The target is an RNA polymerase sigma-70 region 4 domain-containing protein from Bacillaceae.

Target sequence: MTALEMLVKQTEYEVKTLDMILRLKRERKSLEDIAKEVGVSTTEVRIARPKGLERAKERLERYKRGLN

Starting nanobody, numbered sequentially along the chain: QVQLVESGGGSVQAGGSLRLSCAASGNTDDIFAMGWFRQAPGKEREGVAALVVGSDYTYYADSVKGRFTVSLDNAKNTVYLQMNSLKPEDTALYYCAAKTWFFLRGILSESSVNYWGQGTQVTVSA

This is the structural model for those sequences.
Amino acid sequence: MTALEMLVKQTEYEVKTLDMILRLKRERKSLEDIAKEVGVSTTEVRIARPKGLERAKERLERYKRGLN
Amino acid sequence: QVQLVESGGGSVQAGGSLRLSCAASGNTDDIFAMGWFRQAPGKEREGVAALVVGSDYTYYADSVKGRFTVSLDNAKNTVYLQMNSLKPEDTALYYCAAKTWFFLRGILSESSVNYWGQGTQVTVSA
């Protein structure tokens, strides 16, 4: 796997994780419950923001363009 | 891509202080966390300090807590490591590191570091 392919896979996981965290926050689940369900720390749940997800999506698209 | 350039290394006597700087350029909006690692001769590279960009969260190795402070100047995209009460065992090549992805697990581990600087030497004499 090339370095770029690794960045794409890594960033896809990041986007999915942030999206899941933010959805569960909108459902008003506790930080502890979200952290346990998603497999992240409560600090990560606390700092997850819609702008962070947006940036991760933009970064993912840049990496994907580099594959071709 | 992100480029990291360290500066501020040098030689000091034990008990002295140094401040390291690391300027980031390129796609710096990609950076989630920045930090410092060090490698002493014959040892594995170890995490020293890290901060999450845009937050107050900082992390330190036990061996440097209370002596070293990591900080960030957002306007200059520059992270600093203030090193006080230096000891001979702090002698090492110090590397700036940046992580782009969101996660805190292993924040002081070199796994998943996305970008490294060239390193700057710190030498502390007895």

All structures and effects described here are model predictions, unverified by experiment.

## D30N and Y57N

Q: Is it true that D30N with Y57N would leave binding unaffected?

A: No, predicted binding drops sharply, and the model cannot place the mutant reliably. In CDR1, D30 rests on target R59 and forms a salt bridge with target R62. In CDR2, Y57 lies against the target's T43 and I47 and hydrogen-bonds to its R46. Either mutation could be responsible.

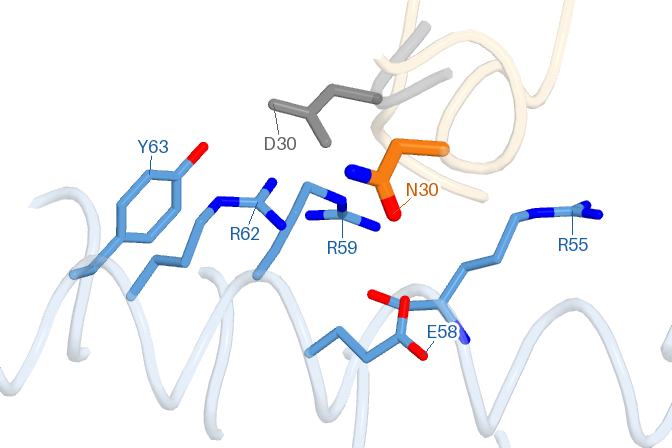
D30N near target R59 and R62, with the old side chain gray, the new one orange and target residues blue. Here and below, any dashes link polar atoms that lie close in one sampled model; a bond that most other predictions lack is treated as absent in the text.

## D29K

Q: Might D29K make this a weaker binder?

A: Not weaker, just equivalent in the prediction. Both side chains only graze target R55, which may be why this CDR1 position tolerates a charge reversal.

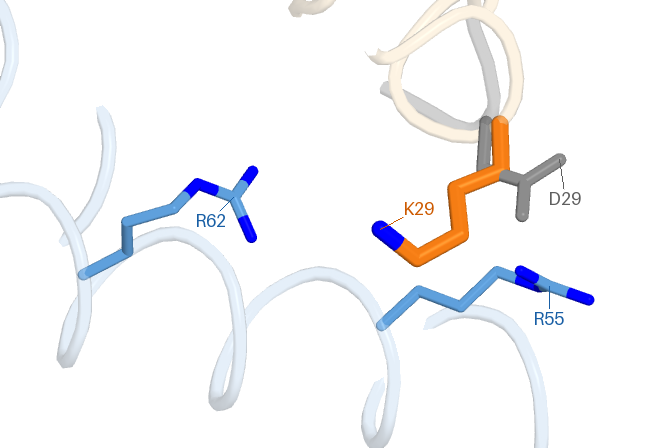
D29K with target R55 and R62.

## D30Q

Q: Does D30Q alone damage binding?

A: It does; predicted binding suffers badly, with no dependable pose. Glutamine is longer and neutral, so the likely cause is losing the salt bridge to target R62.

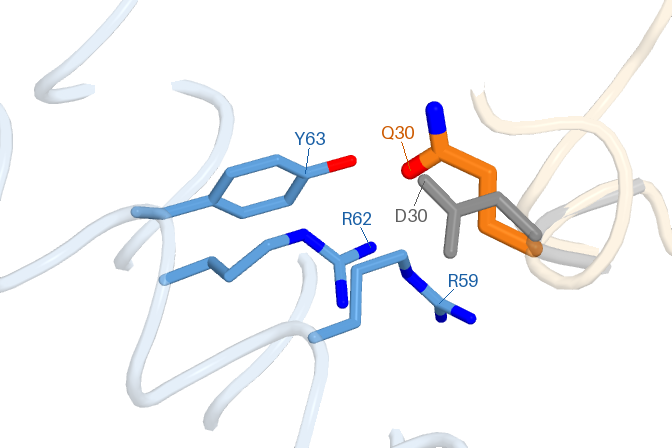
D30Q laid onto the parent's pose, with target R59, R62 and Y63.

## T100V

Q: Does T100V reduce binding?

A: No, it increases predicted binding, and this mutant becomes the parent sequence. The CDR3 residue keeps its backbone hydrogen bond to target R59 and now packs against it too, while D30 loses its packing there and F103 leaves target V40. Replacing a hydroxyl with a methyl may suit the arginine's hydrocarbon stem.

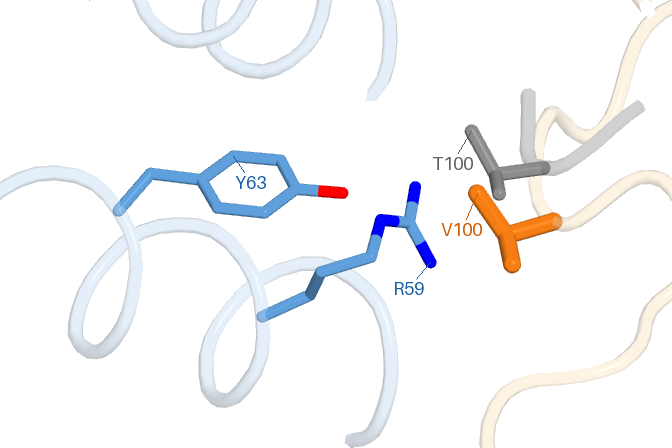
T100V with target R59 and Y63.

## R105K

Q: Would R105K leave binding unaffected?

A: Yes, essentially unaffected in the model. Either positive side chain at this CDR3 position merely brushes target E44.

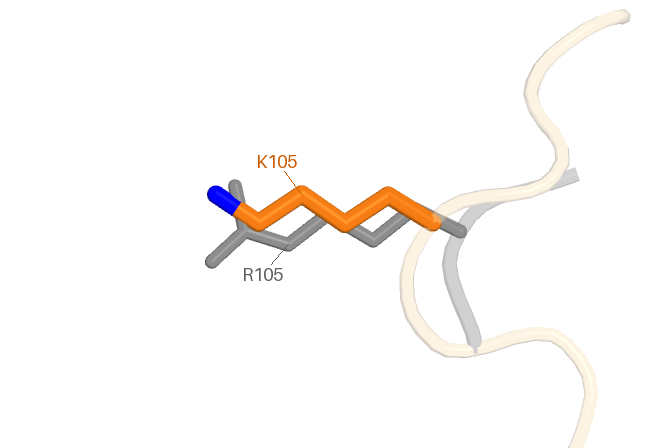
R105K, with no target residue close enough to draw.

## D29P

Q: Could D29P weaken the binder?

A: No, the predicted strength is equivalent. In the current parent, D29 hydrogen-bonds to target R55 through its backbone, and proline preserves that bond.

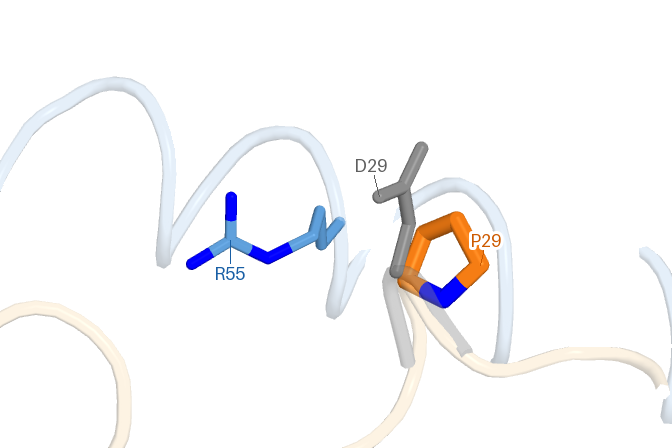
D29P with target R55.

## Y57V

Q: Is Y57V damaging to binding?

A: It isn't; predicted binding improves greatly, and the mutation is carried forward. Valine still touches target T43 but gives up tyrosine's contacts with target I47 and R46. Meanwhile, the binder's D56 gains a salt bridge to that arginine. The smaller side chain may let CDR2 settle more comfortably.

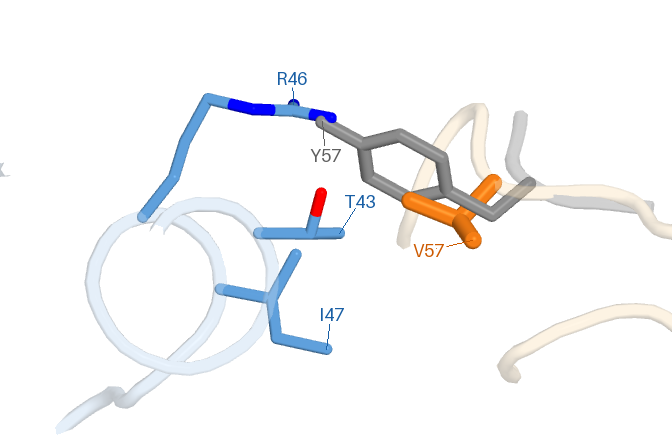
Y57V with target T43, R46 and I47.

## W101I and F103R

Q: Do W101I and F103R together reduce binding?

A: No, they increase predicted binding substantially, and both join the parent sequence. In CDR3, I101 retains tryptophan's contacts with target Q10 and E14 but not L7. F103 lies against target Y13, E14 and T17, whereas arginine just skims target E44. D30 regains its packing on target R59, while F102 loses target I21 and L104 loses target I47.

Less bulk, or a positive charge near the target's glutamates, could help, but the credit cannot be divided between the mutations.

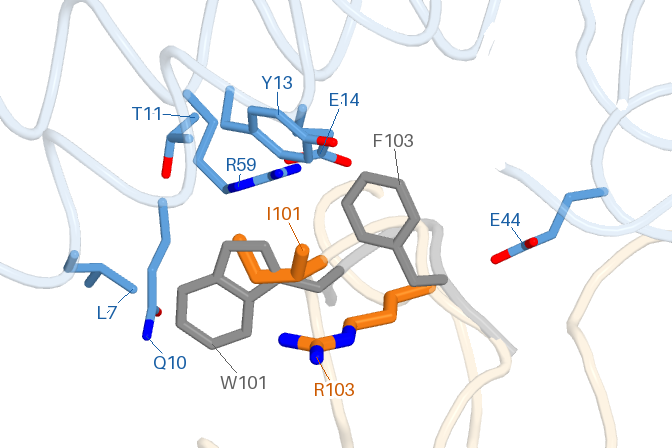
W101I and F103R with target residues including Q10, Y13, E14 and E44.

## S55W

Q: Is it true that S55W would leave binding unaffected?

A: No, predicted binding collapses, and no convincing pose emerges. This CDR2 serine only just reaches target I47, and there is probably no room for tryptophan.

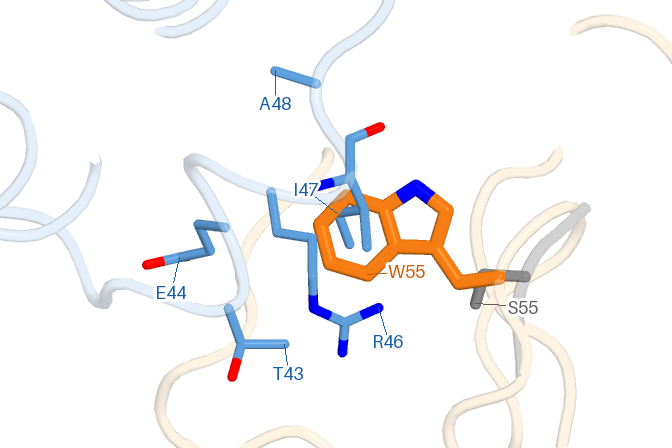
S55W laid onto the parent's pose, with target residues including R46 and I47.

## F102L

Q: Might F102L make this a weaker binder?

A: Yes, much weaker in the model. F102 in CDR3 nestles among target E14, L18, E44, I47 and A48, with its backbone hydrogen-bonded to E14. Leucine keeps that bond and touches the glutamates but loses the hydrophobic partners, suggesting that it underfills the site.

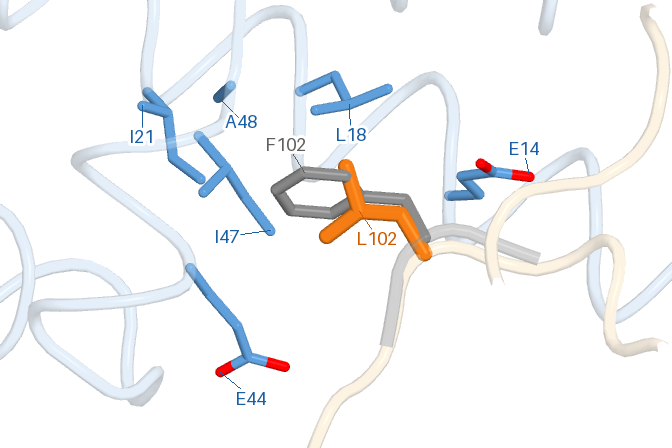
F102L with target residues including L18, I47 and A48.

## V100T

Q: Does reverting with V100T damage binding?

A: It does; predicted binding suffers. Here both residues pack on target R59 and bond to it through the backbone, so the contacts don't explain the difference. A preference for a nonpolar side chain would fit both directions of the swap.

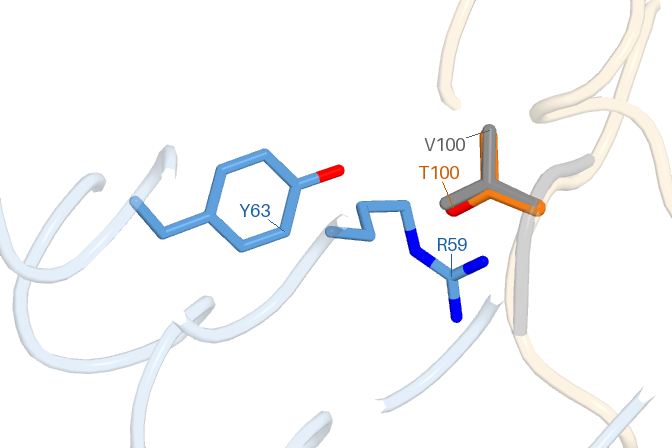
V100T with target R59 and Y63.

## V57Y

Q: Does the reversion V57Y reduce binding?

A: Yes, predicted binding falls steeply. Tyrosine recovers target I47 and its hydrogen bond to target R46, and L104 also regains target I47. However, D56 loses its salt bridge and I101 slips off target E14. The ring seems to cost its neighbors more than it contributes.

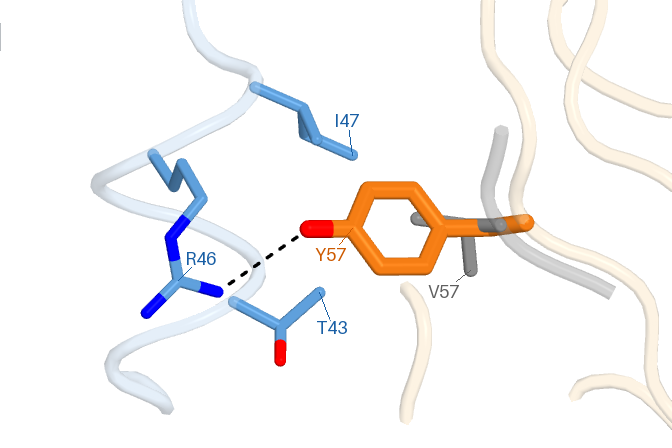
V57Y with target T43, R46 and I47.

## R103H

Q: Would R103H leave binding unaffected?

A: No, binding is predicted to drop. Both residues have only marginal contact with target E44, so direct contacts offer no explanation. Arginine may provide a longer-range attraction that mostly neutral histidine lacks.

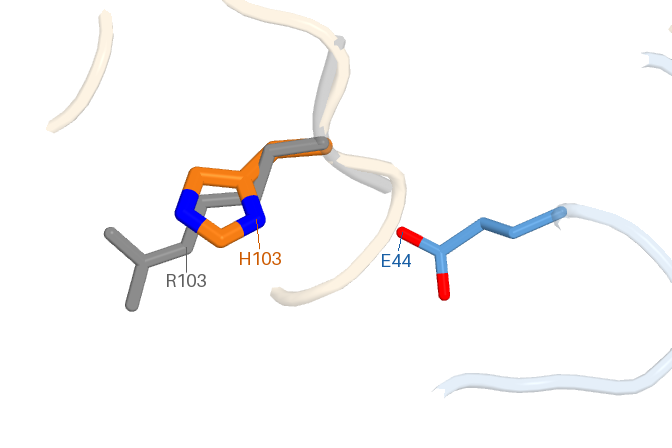
R103H with target E44.

## L104E

Q: Could L104E weaken the binder?

A: Yes, the model makes it far weaker. L104 in CDR3 rests on target T43 and E44, with a backbone hydrogen bond to E44. Glutamate keeps these contacts and adds hydrogen bonds to target S41 and T43. Elsewhere, the binder's D30, R103 and N114 pick up target Y63, Y13 and Q10 respectively, while D56 loses its salt bridge. Placing a negative charge against target E44 plausibly outweighs the gains.

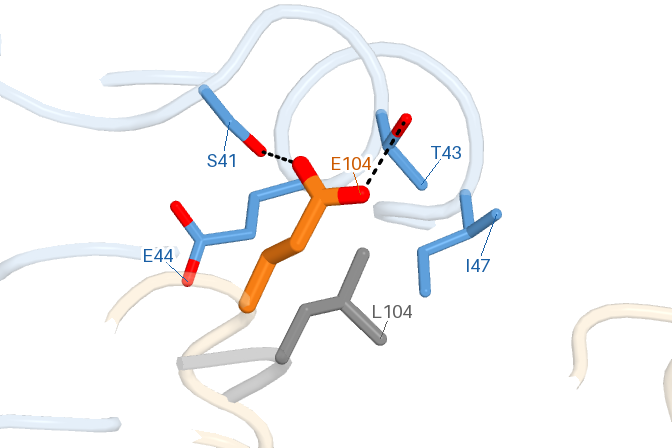
L104E with target S41, T43, E44 and I47.

## Y59S and L104F

Q: Do Y59S and L104F together damage binding?

A: They do; predicted binding suffers heavily. In the binder's CDR2, serine loses Y59's faint contact with target T43. F104 touches target E44 but lacks leucine's backbone bond and its contact with target T43. The pose shifts, I101 reaches target L7, and D56's salt bridge disappears. The ring may be too bulky, though neither mutation is tested alone.

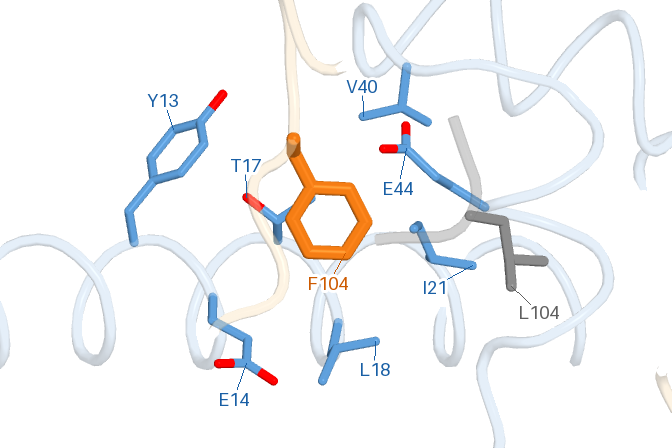
L104F with the old binder laid onto the new pose, showing target residues including V40 and E44.

## F102I and L104W

Q: Does combining F102I with L104W reduce binding?

A: Yes, predicted binding drops drastically, leaving no trustworthy pose. Isoleucine may underfill the site by target L18, I47 and A48, tryptophan may crowd target T43 and E44, or both.

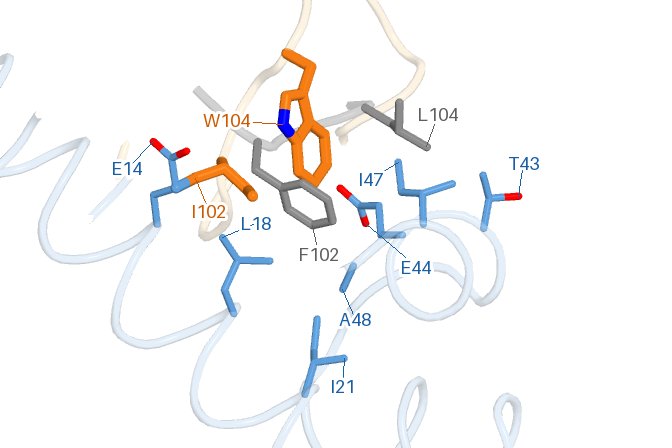
F102I and L104W with target residues including L18, T43, E44 and I47.

## I101V

Q: Is it true that I101V would leave binding unaffected?

A: No, predicted binding declines. Valine still meets target E14 but loses target Q10, apparently because it is a carbon too small.

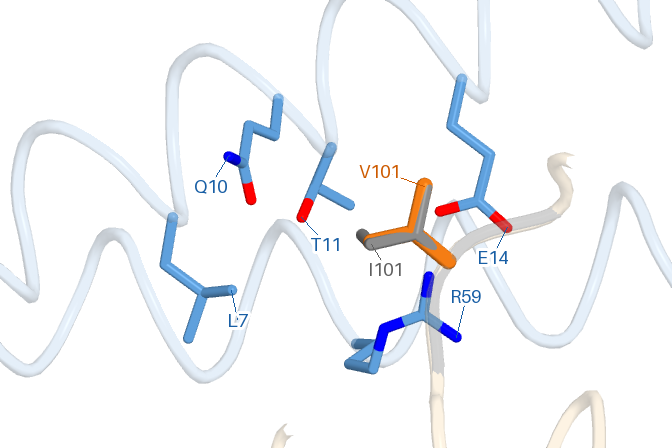
I101V with target residues including Q10 and E14.

## S55A

Q: Might S55A make this a weaker binder?

A: Not weaker, just equivalent in the model. Alanine sits closer against target I47 than serine, while D56 loses its salt bridge to target R46. The changes may cancel, or that bridge may matter only modestly.

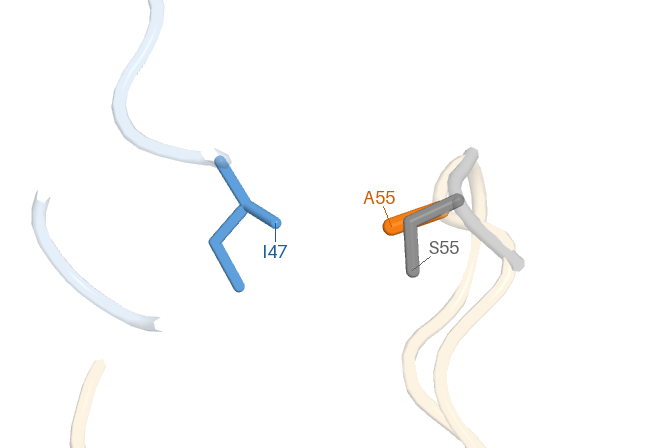
S55A with target I47.

## F102Y

Q: Does F102Y damage binding?

A: It does; predicted binding suffers severely. Tyrosine keeps phenylalanine's contacts and adds hydrogen bonds to the backbone of target E44 and A48, while F32 in CDR1 loses its contact with target I47. A hydroxyl may be costly to bury in this snug, hydrophobic site.

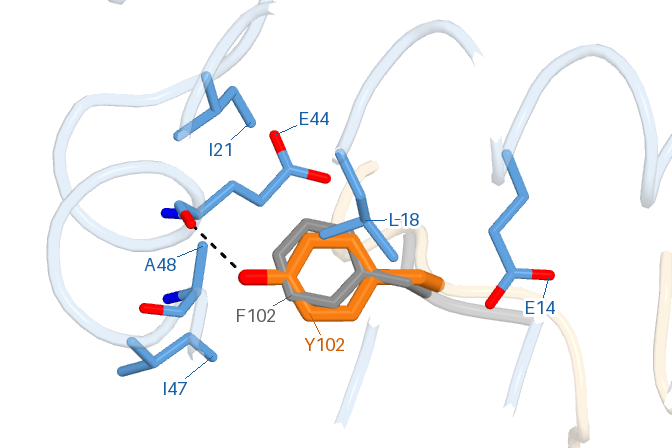
F102Y with target residues including E44, I47 and A48.

## What this target wants

The best design carries Y57V, T100V, W101I and F103R, and is predicted to bind far better than the start, with a confidently modelled interface.

Final sequence: QVQLVESGGGSVQAGGSLRLSCAASGNTDDIFAMGWFRQAPGKEREGVAALVVGSDVTYYADSVKGRFTVSLDNAKNTVYLQMNSLKPEDTALYYCAAKVIFRLRGILSESSVNYWGQGTQVTVSA

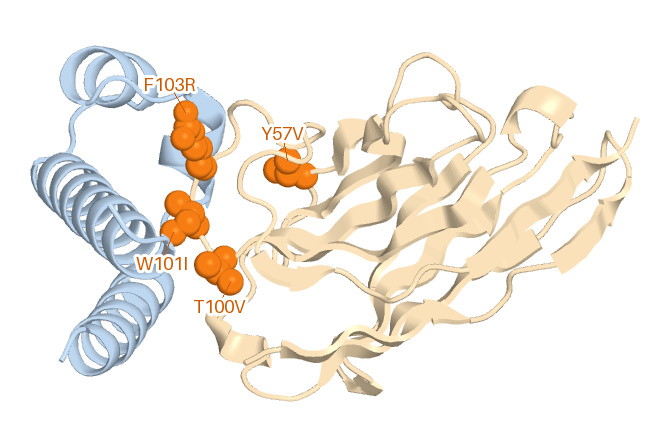
The final complex, with the target pale blue, the binder pale orange and mutated side chains as orange spheres.

The predictions favor phenylalanine at binder position 102, against target L18, I47 and A48, and aspartate at 30, paired with target R62. Around these anchors they favor aliphatic side chains: V57 on target T43, V100 on target R59, I101 on target Q10 and E14, and L104 on target T43 and E44. Binder F32 adds packing on target I47, and D56 pairs with target R46.

Arginine is preferred to histidine at binder position 103, and 55 does best small. Position 105 accepts lysine. Position 29 tolerates lysine or proline in earlier parents, although D29 forms a salt bridge with target R55 in the final model.

The predictions argue against neutralizing binder position 30, large rings at 55 or 57, shortening 101, leucine or tyrosine at 102, and a negative charge or, less certainly, an aromatic ring at 104. Extra hydrogen bonds alone are a poor guide here: fit and charge appear to matter more.